A nanobody interface with ribosomal RNA small subunit methyltransferase A

The target was bacterial ribosomal RNA small subunit methyltransferase A, an enzyme that methylates 16S rRNA. Its site consisted mainly of helices and adjoining loops, with hydrophobic side chains set among charged ones. All structures and binding effects described here were computed, and none was measured.

Target sequence: MKAKKSYGQHFLVNESLARSIADAAIELSDKYPVLEIGPGKGVLTKYFYEKGMRFKSVESDLDMIEYLQSTFPDIDMHLIFKDILKLDLNDVFDEEFVLFGNFPYNISSQILFKMLDYKNKIPIMIGMFQKEVAERIIAFPGNKDYGILSVLVQAYYTGKIIFRVKPGSFNPPPRVDSAVIKLERKDKLTLDCNESLFKTIVKSTFNKRRKMIRNTLKSLIDDDEVLKDDFFTKRPEQLSLDDFVDLTNKIEPFISFK

Starting nanobody sequence: DVQLVESGGGLVQPGGSLRLSCAASGFTENIFDMGWFRQAPGKEREFIGAIIWFFGVPYYAISERGRFTISRDNSKNTLYLQMNSLRPEDTAVYYCAAYTFSSLLDPPGGDYNYWGQGTLVTVSS

Computed backbone of the complex, before any changes:
């Protein structure tokens, strides 16, 4: 069985680590079913299967589907043959679920945004990412890794790295280290601001990361006098989540929507 | 090959309308954000507006609100610019640009990574 680069396949071969990663989801299994993304050869999947857990595994590679069918009796009831980015997650479970997997690295950020789109159904995500992606997700203001991804994910989830993984734990080994993150949804699923405008402001200000936010917001705001406040001399990398919420509320009266 | 191909430009009389299209193809990763820019002769490139593709949320430069509408067809990876009440000052080459999910991972922050070749709009009687 060969890994395919178009699918971002790196098969986890460290069995002790695989057990530890699976255990993170298993400890939640009494409360939530699990949606696994990219089961591959079933290295993590087998722990769910052997436990008789409520789970589904979504896989877009037909070769992997066939491998799993030949390896695990009765696995078909757990398999979804589809591209995760095209799957309507409302159709998977009738209840909240854990999003879990060794994510294909070429779509890992898109999987995060899929999670955000379905945050009302996903209280917890446990996922393996490239180390740099993991660090960006959890970064704080002032950190070199802090950016759009940090703000948008942390708006609704808190997270931490629970395992760090060297390339030698995979076949074929990736070029960089990996990390497993646990993301926990916050109790409040909304922001105290216009959320569409919030996303616009975060995106717009980070388009020129090294510029004062005054400079990037001039294209969006009717009134230059609002922008003269000293707050607007800050760069977006200096703004906390709460700062972005406050910013959104402060400028909303001066922005015209269509 | 990654391509952004603008179409729909041409000659139009003042007060008229045009709809520009930008078809995105060859992307190995999904687009996060797409936008419209324009460049009049002898001037710097000017932001018109964009859509954060994932959220479907358009936003506009202050000067273009009310006359221009940005929309998308997600199934065709196509961005649109509907321009109404056109004026001679709108004469420019109109460019489509895209910002991908990999740009979210660039720590320095990102400008738009991909640009089309542009389509000329001439507003003249």
């Amino acid at each position: 069985m060969k890994a395919k680069k178009s699918y971002g396949q790196h098969f986890l071969v460290n069995e002790s680590l695989a057990r530890s990663i699976a255990d993170a989801a298993i400890e939640l299994s009494d409360k939530y079913p699990v949606l696994e993304i990219g089961p591959g050869k079933g290295v993590l999947t087998k722990y769910f299967y052997e436990k008789g857990m409520r789970f589904k595994s979504v896989e877009s590679d037909l070769d992997m589907i066939e491998y799993l069918q030949s390896t695990f009796p009765d696995i078909d009831m757990h398999l979804i043959f589809k591209d995760i980015l095209k799957l309507d997650l409302n159709d998977v479970f009738d209840e909240e679920f854990v999003l879990f997997g060794n994510f294909p690295y070429n779509i890992s950020s898109q999987i995060l945004f899929k999670m955000l789109d379905y945050k009302n159904k996903i209280p917890i995500m446990i996922g393996m990412f490239q180390k740099e992606v993991a660090e960006r997700i959890i970064a704080f203001p002032g950190n070199k890794d802090y950016g759009i991804l940090s703000v948008l994910v942390q708006a609704y989830y808190t997270g931490k790295i629970i395992f760090r993984v060297k390339p030698g734990s995979f076949n074929p080994p990736p070029r960089v280290d990996s990390a497993v993150i646990k993301l926990e949804r916050k109790d409040k699923l909304t922001l105290d601001c216009n959320e569409s405008l919030f996303k616009t402001i975060v995106k717009s200000t980070f388009n020129k990361r090294r510029k004062m936010i005054r400079n990037t917001l001039k294209s969006l705001i009717d009134d230059d006098e609002v922008l003269k406040d000293d707050f607007f001399t800050k760069r977006p990398e200096q703004l906390s989540l709460d700062d972005f919420v406050d910013l959104t509320n402060k400028i909303e009266p001066f922005i015209s929507f269509k | 090959d990654v391509q952004l191909v603008e179409s729909g430009g041409g000659l139009v009389q003042p007060g008229g309308s045009l709809r520009l299209s930008c078809a995105a193809s060859g992307f190995t990763e999904n687009i996060f954000d797409m936008g419209w820019f324009r460049q009049a002769p002898g001037k710097e490139r000017e932001f018109i507006g964009a859509i954060i593709w994932f959220f479907g949320v358009p936003y506009y430069a202050i000067s273009e609100r009310g006359r221009f509408t940005i929309s998308r067809d997600n199934s065709k990876n196509t961005l649109y610019l509907q321009m109404n009440s056109l004026r001679p000052e709108d004469t420019a080459v109109y460019y489509c640009a895209a910002y991908t999910f990999s740009s979210l991972l660039d720590p320095p922050g990102g400008d738009y990574n991909y640009w089309g070749q542009g389509t000329l709009v001439t507003v003249s009687s």

Residues were numbered sequentially along each chain, without an antibody scheme. Each mutant was built from, and compared with, the best design so far, termed the baseline.

The first mutant combined Tyr99→Ile and Phe101→Lys in CDR3. The tyrosine had rested against target Lys203, and the phenylalanine against target Ser109, Gln110 and Phe113. Predicted affinity trailed far behind that of the baseline. No reliable pose emerged, although burying a charge in place of a ring may have contributed.

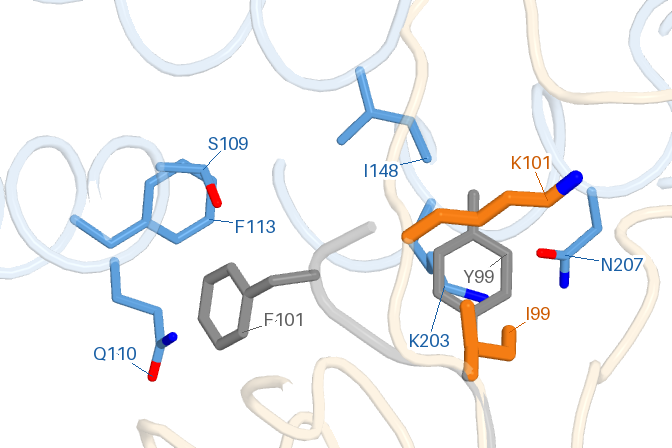
Phe101→Lys and Tyr99→Ile overlaid on the earlier pose near target Phe113 and Lys203, with old side chains gray, new ones orange and target residues blue. Here and below, any dashes link polar atoms that lie close in one sampled model; only those that persist from model to model count as bonds in the text.

Pro107→Glu replaced a CDR3 proline that lay against target Arg136 and hydrogen-bonded through its backbone to target Arg209. Carrying this mutation, the binder improved in predicted binding and became the baseline. The glutamate only grazed Arg136, but binder Pro108 gained packing there and a backbone hydrogen bond to target Ile148, while binder Leu105 reached target Ser109. The benefit probably came from a resettled loop, perhaps helped by negative charge in basic surroundings.

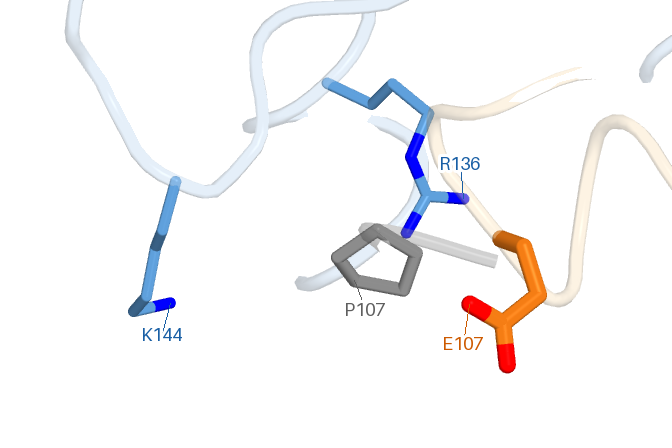
Pro107→Glu beside target Arg136 and Lys144.

Asp33→Glu in CDR1 was paired with Tyr99→Glu. The aspartate had formed a salt bridge with target Lys203, while the tyrosine touched that lysine and target Ile148. With both in place, computed binding fell. Each glutamate paired with Lys203, but position 99 no longer reached Ile148, and binder Asp111 lost its bridge to target Lys208. An extra ion pair apparently could not replace these contacts.

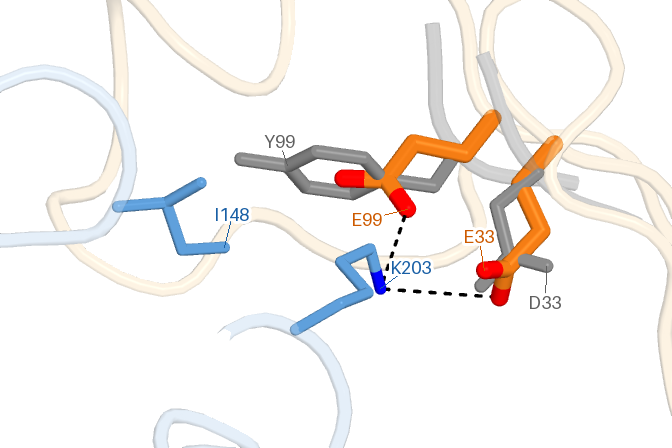
Asp33→Glu and Tyr99→Glu beside target Ile148 and Lys203.

Leu105→Phe and Pro108→Gly both altered CDR3. The leucine had contacted target Ser109, Val133 and Arg136, and the proline target Arg136, Asp145, Ile148 and Arg209. The result was predicted to be a far poorer binder than the baseline. The phenylalanine added target Leu149 to its contacts, but the glycine made only glancing ones, and binder Phe101 and Gly110 lost backbone hydrogen bonds. Either crowding by the ring or added flexibility could have displaced the loop.

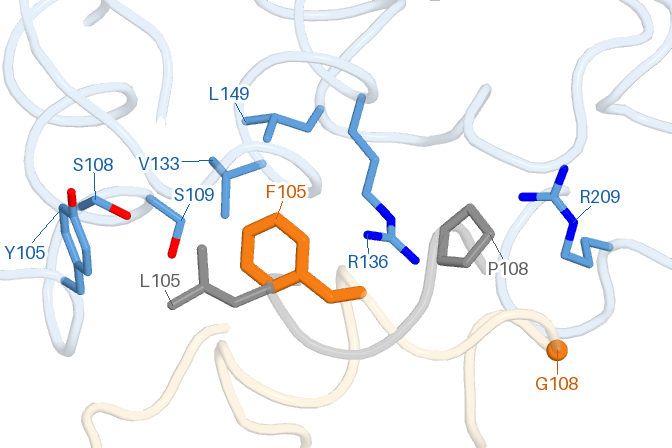
Leu105→Phe and Pro108→Gly among target Ser109, Val133, Arg136, Leu149 and Arg209.

A mutant bearing Asp106→Trp and Tyr112→Trp was then built. These CDR3 residues had only brushed the target, the aspartate at Arg136 and the tyrosine at Lys203 and Asn207. It was modelled as much the weaker binder and could not be placed with confidence. Such sparse contacts did not explain the loss, though two bulky indoles may have distorted the loop.

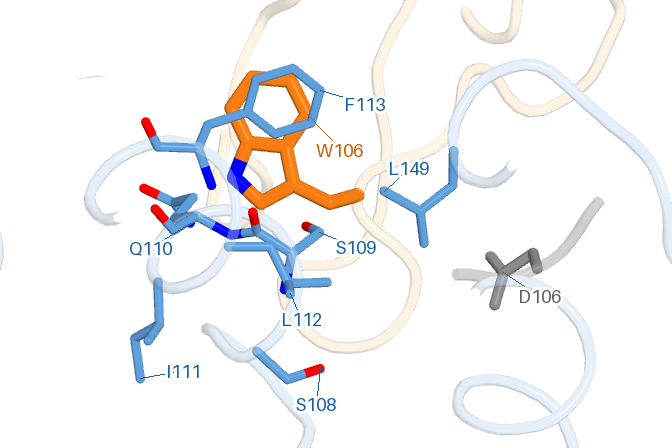
Asp106→Trp overlaid on the earlier pose near target Ser109, Phe113 and Leu149.

Phe54→Pro in CDR2 was combined with Tyr99→Glu, removing one ring from target Phe113 and Asp117 and another from target Ile148 and Lys203. The expected affinity trailed that of the baseline. The proline made no lasting contact, the glutamate again paired with Lys203, and binder Phe32 left Phe113. Reduced aromatic packing was a plausible cause, although neither mutation was tested alone.

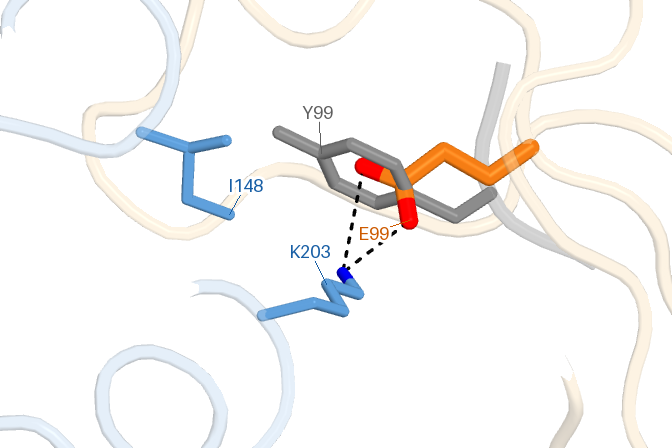
Tyr99→Glu beside target Ile148 and Lys203.

Phe55→Gln and Pro108→Leu replaced a CDR2 ring lying against target Lys199 and the proline whose backbone bonded to target Ile148. Carrying both, the binder was greatly impaired in predicted binding. The glutamine scarcely reached Lys199, while the leucine kept the proline's packing partners but lost the hydrogen bond. A polar amide was probably a poor substitute for a ring against the lysine's hydrocarbon stem.

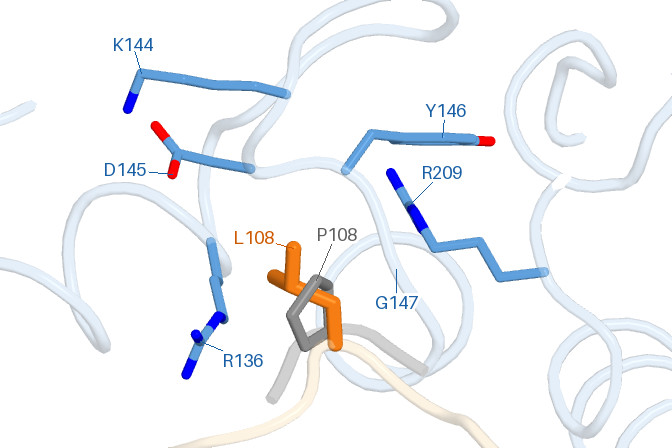
Pro108→Leu among target Arg136, Asp145 and Arg209.

Phe54→Tyr added a hydroxyl to the ring touching target Phe113 and Asp117, while Tyr99→Val shortened the side chain spanning target Ile148 and Lys203. With these in place, modelled binding fell. The new tyrosine kept the packing and added hydrogen bonds to Asp117 and the Phe113 backbone, whereas the valine only skimmed Lys203. The valine therefore seemed the likelier liability.

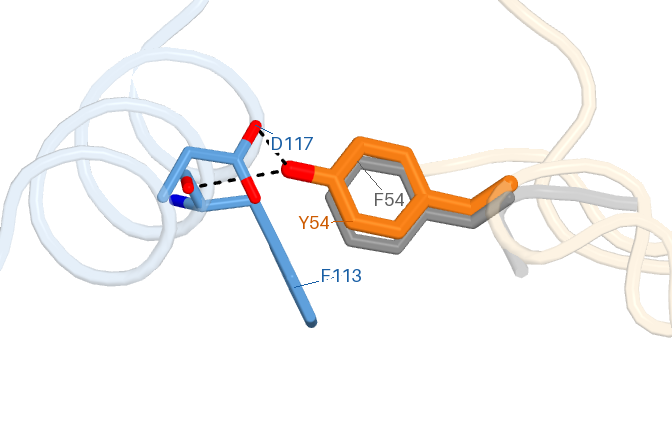
Phe54→Tyr beside target Phe113 and Asp117.

Ile52→Thr, at a CDR2 position touching target Thr200, accompanied Tyr99→Trp, at the contact with target Ile148 and Lys203. The prediction was a poorer binder than the baseline. The threonine made little contact, while the tryptophan kept both partners and added target Asn207. Binder Gly110 and Asp111 lost their bonds to the target, so the larger ring may have shifted CDR3, although the lost isoleucine packing could also have mattered.

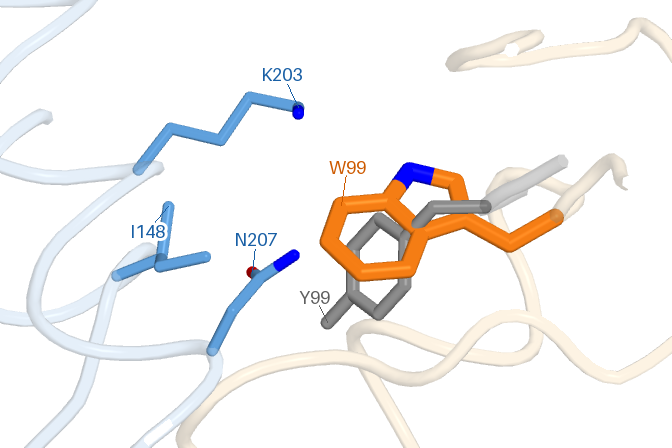
Tyr99→Trp among target Ile148, Lys203 and Asn207.

The Phe55→Arg mutant changed only the ring that rested on target Lys199. It was computed to be by far the weaker binder, and no dependable pose was found. The arginine probably sacrificed hydrophobic packing while bringing a like charge toward the lysine.

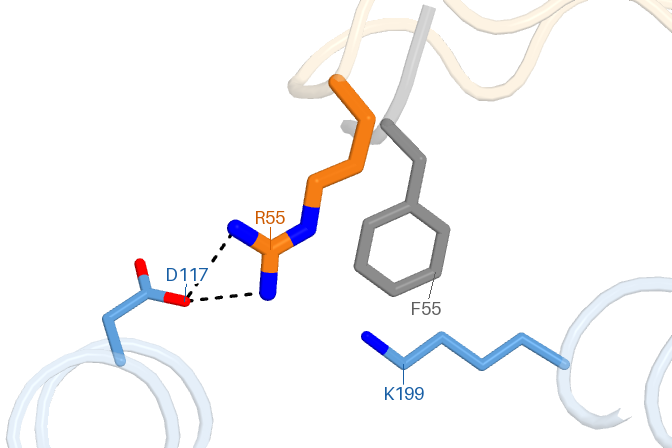
Phe55→Arg near target Asp117 and Lys199.

Tyr59→Leu in CDR2 was joined by Gly110→Thr in CDR3. The tyrosine had touched target Thr200 and Leu220 and hydrogen-bonded to target Ser204, and the glycine backbone had bonded to target Lys203 and Phe206. The predicted affinity was below that of the baseline. The leucine retained the packing, but both positions lost their hydrogen bonds. The missing hydroxyl, or a branched residue where the backbone approached closely, could have been responsible.

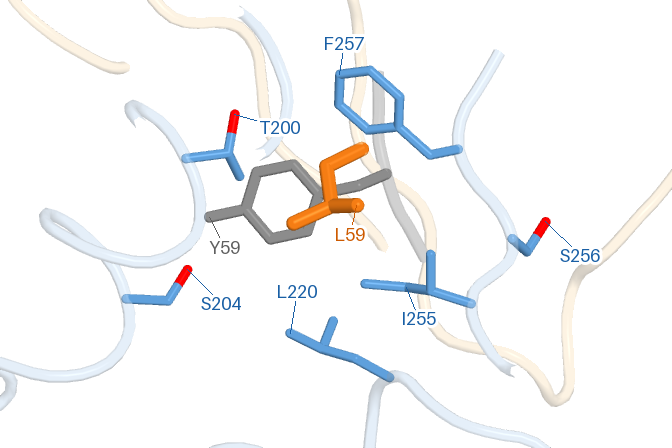
Tyr59→Leu among target Thr200, Ser204, Leu220 and Ile255.

Asp33→Trp and Asp111→Leu replaced the acids that bridged to target Lys203 and Lys208, respectively. Carrying this pair, the binder was severely impaired in computed binding, and its placement was uncertain. Lost charge pairing and the bulk of tryptophan were both plausible causes.

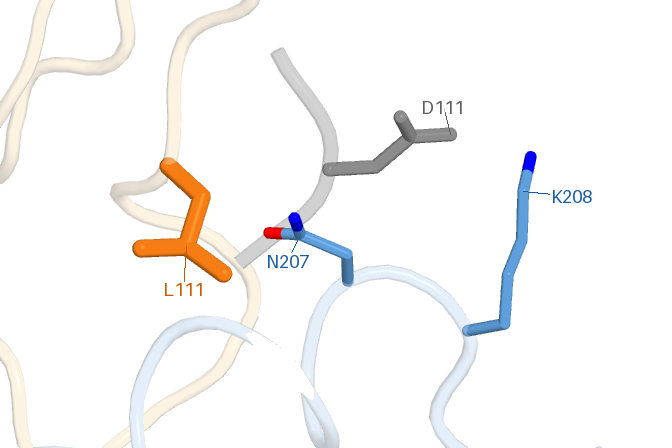
Asp111→Leu overlaid on the earlier pose near target Asn207 and Lys208.

Pro58→Thr changed a CDR2 residue without stable target contact, and Pro108→Asp changed one engaging target Arg136, Asp145, Ile148 and Arg209. With both in place, predicted binding rose, and this mutant became the baseline. The aspartate exchanged those contacts for a salt bridge to target Arg210, while binder Phe32 gained target Ile148 and Leu152. The new ion pair offered a likely explanation, but an indirect effect of the threonine could not be excluded.

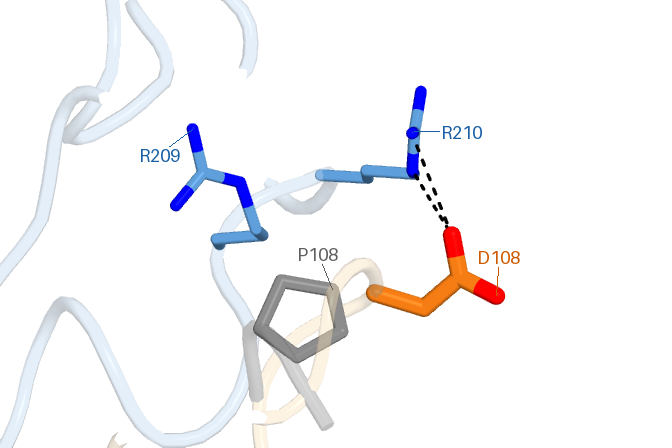
Pro108→Asp near target Arg209 and Arg210, with the old binder overlaid on the new pose.

Phe54→His replaced the ring then touching target Phe113, Lys114 and Asp117, and Ser102→Leu changed a CDR3 residue with no persistent contact. The pair gave a better predicted binder than the baseline and was retained. The histidine packed against Phe113 and Asp117, hydrogen-bonding to the backbone of the former and to the latter. The leucine found no steady partner, although binder Leu105 gained packing against target Val133. A polar ring seemed to suit position 54, but tyrosine had made the same bonds in a lower-ranked mutant, and neither mutation here could be credited alone.

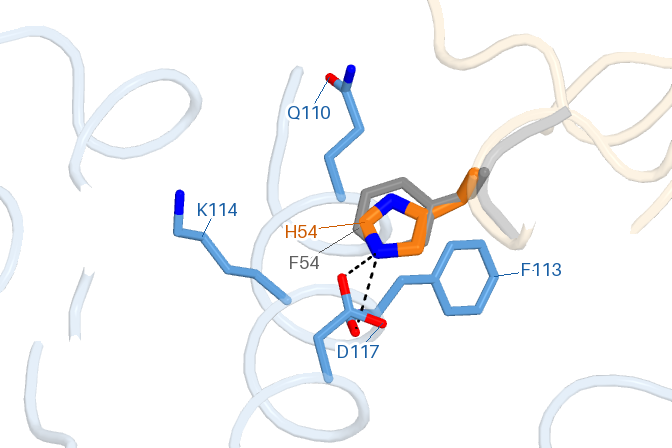
Phe54→His among target Gln110, Phe113, Lys114 and Asp117.

The best design overall thus carried Phe54→His, Pro58→Thr, Ser102→Leu, Pro107→Glu and Pro108→Asp. It was predicted to bind far better than the start, with a confidently modelled interface.

Final nanobody sequence: DVQLVESGGGLVQPGGSLRLSCAASGFTENIFDMGWFRQAPGKEREFIGAIIWHFGVTYYAISERGRFTISRDNSKNTLYLQMNSLRPEDTAVYYCAAYTFLSLLDEDGGDYNYWGQGTLVTVSS

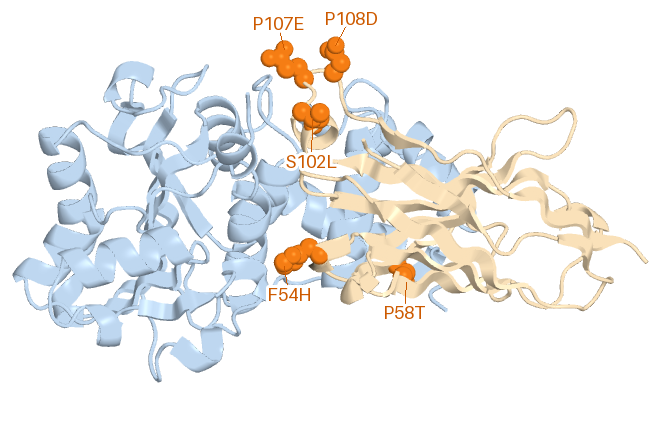
The final complex, with the target pale blue, the binder pale orange and side chains that differ from the start as orange spheres.

Taken together, the predictions favored an aromatic, hydrophobic binding face supported by acids. Binder Phe32 covered target Phe113, Ile148 and Leu152, binder Phe55 and Tyr99 lay against target Lys199 and Lys203, and binder Phe101, Leu104 and Leu105 extended the nonpolar surface. Position 54 appeared to suit a ring able to donate hydrogen bonds. Binder Asp33, Glu107 and Asp108 ultimately paired with target Lys203, Lys144 and Arg210, respectively, although Glu107 also lay near the like charge of target Asp145.

The predictions most clearly disfavored arginine at binder position 55. With the caution due to paired mutations, they also argued against replacing binder Tyr99, putting a charge at 101, trimming Ile52 or Tyr59, and adding bulk at 33, 105, 106, 110 or 112.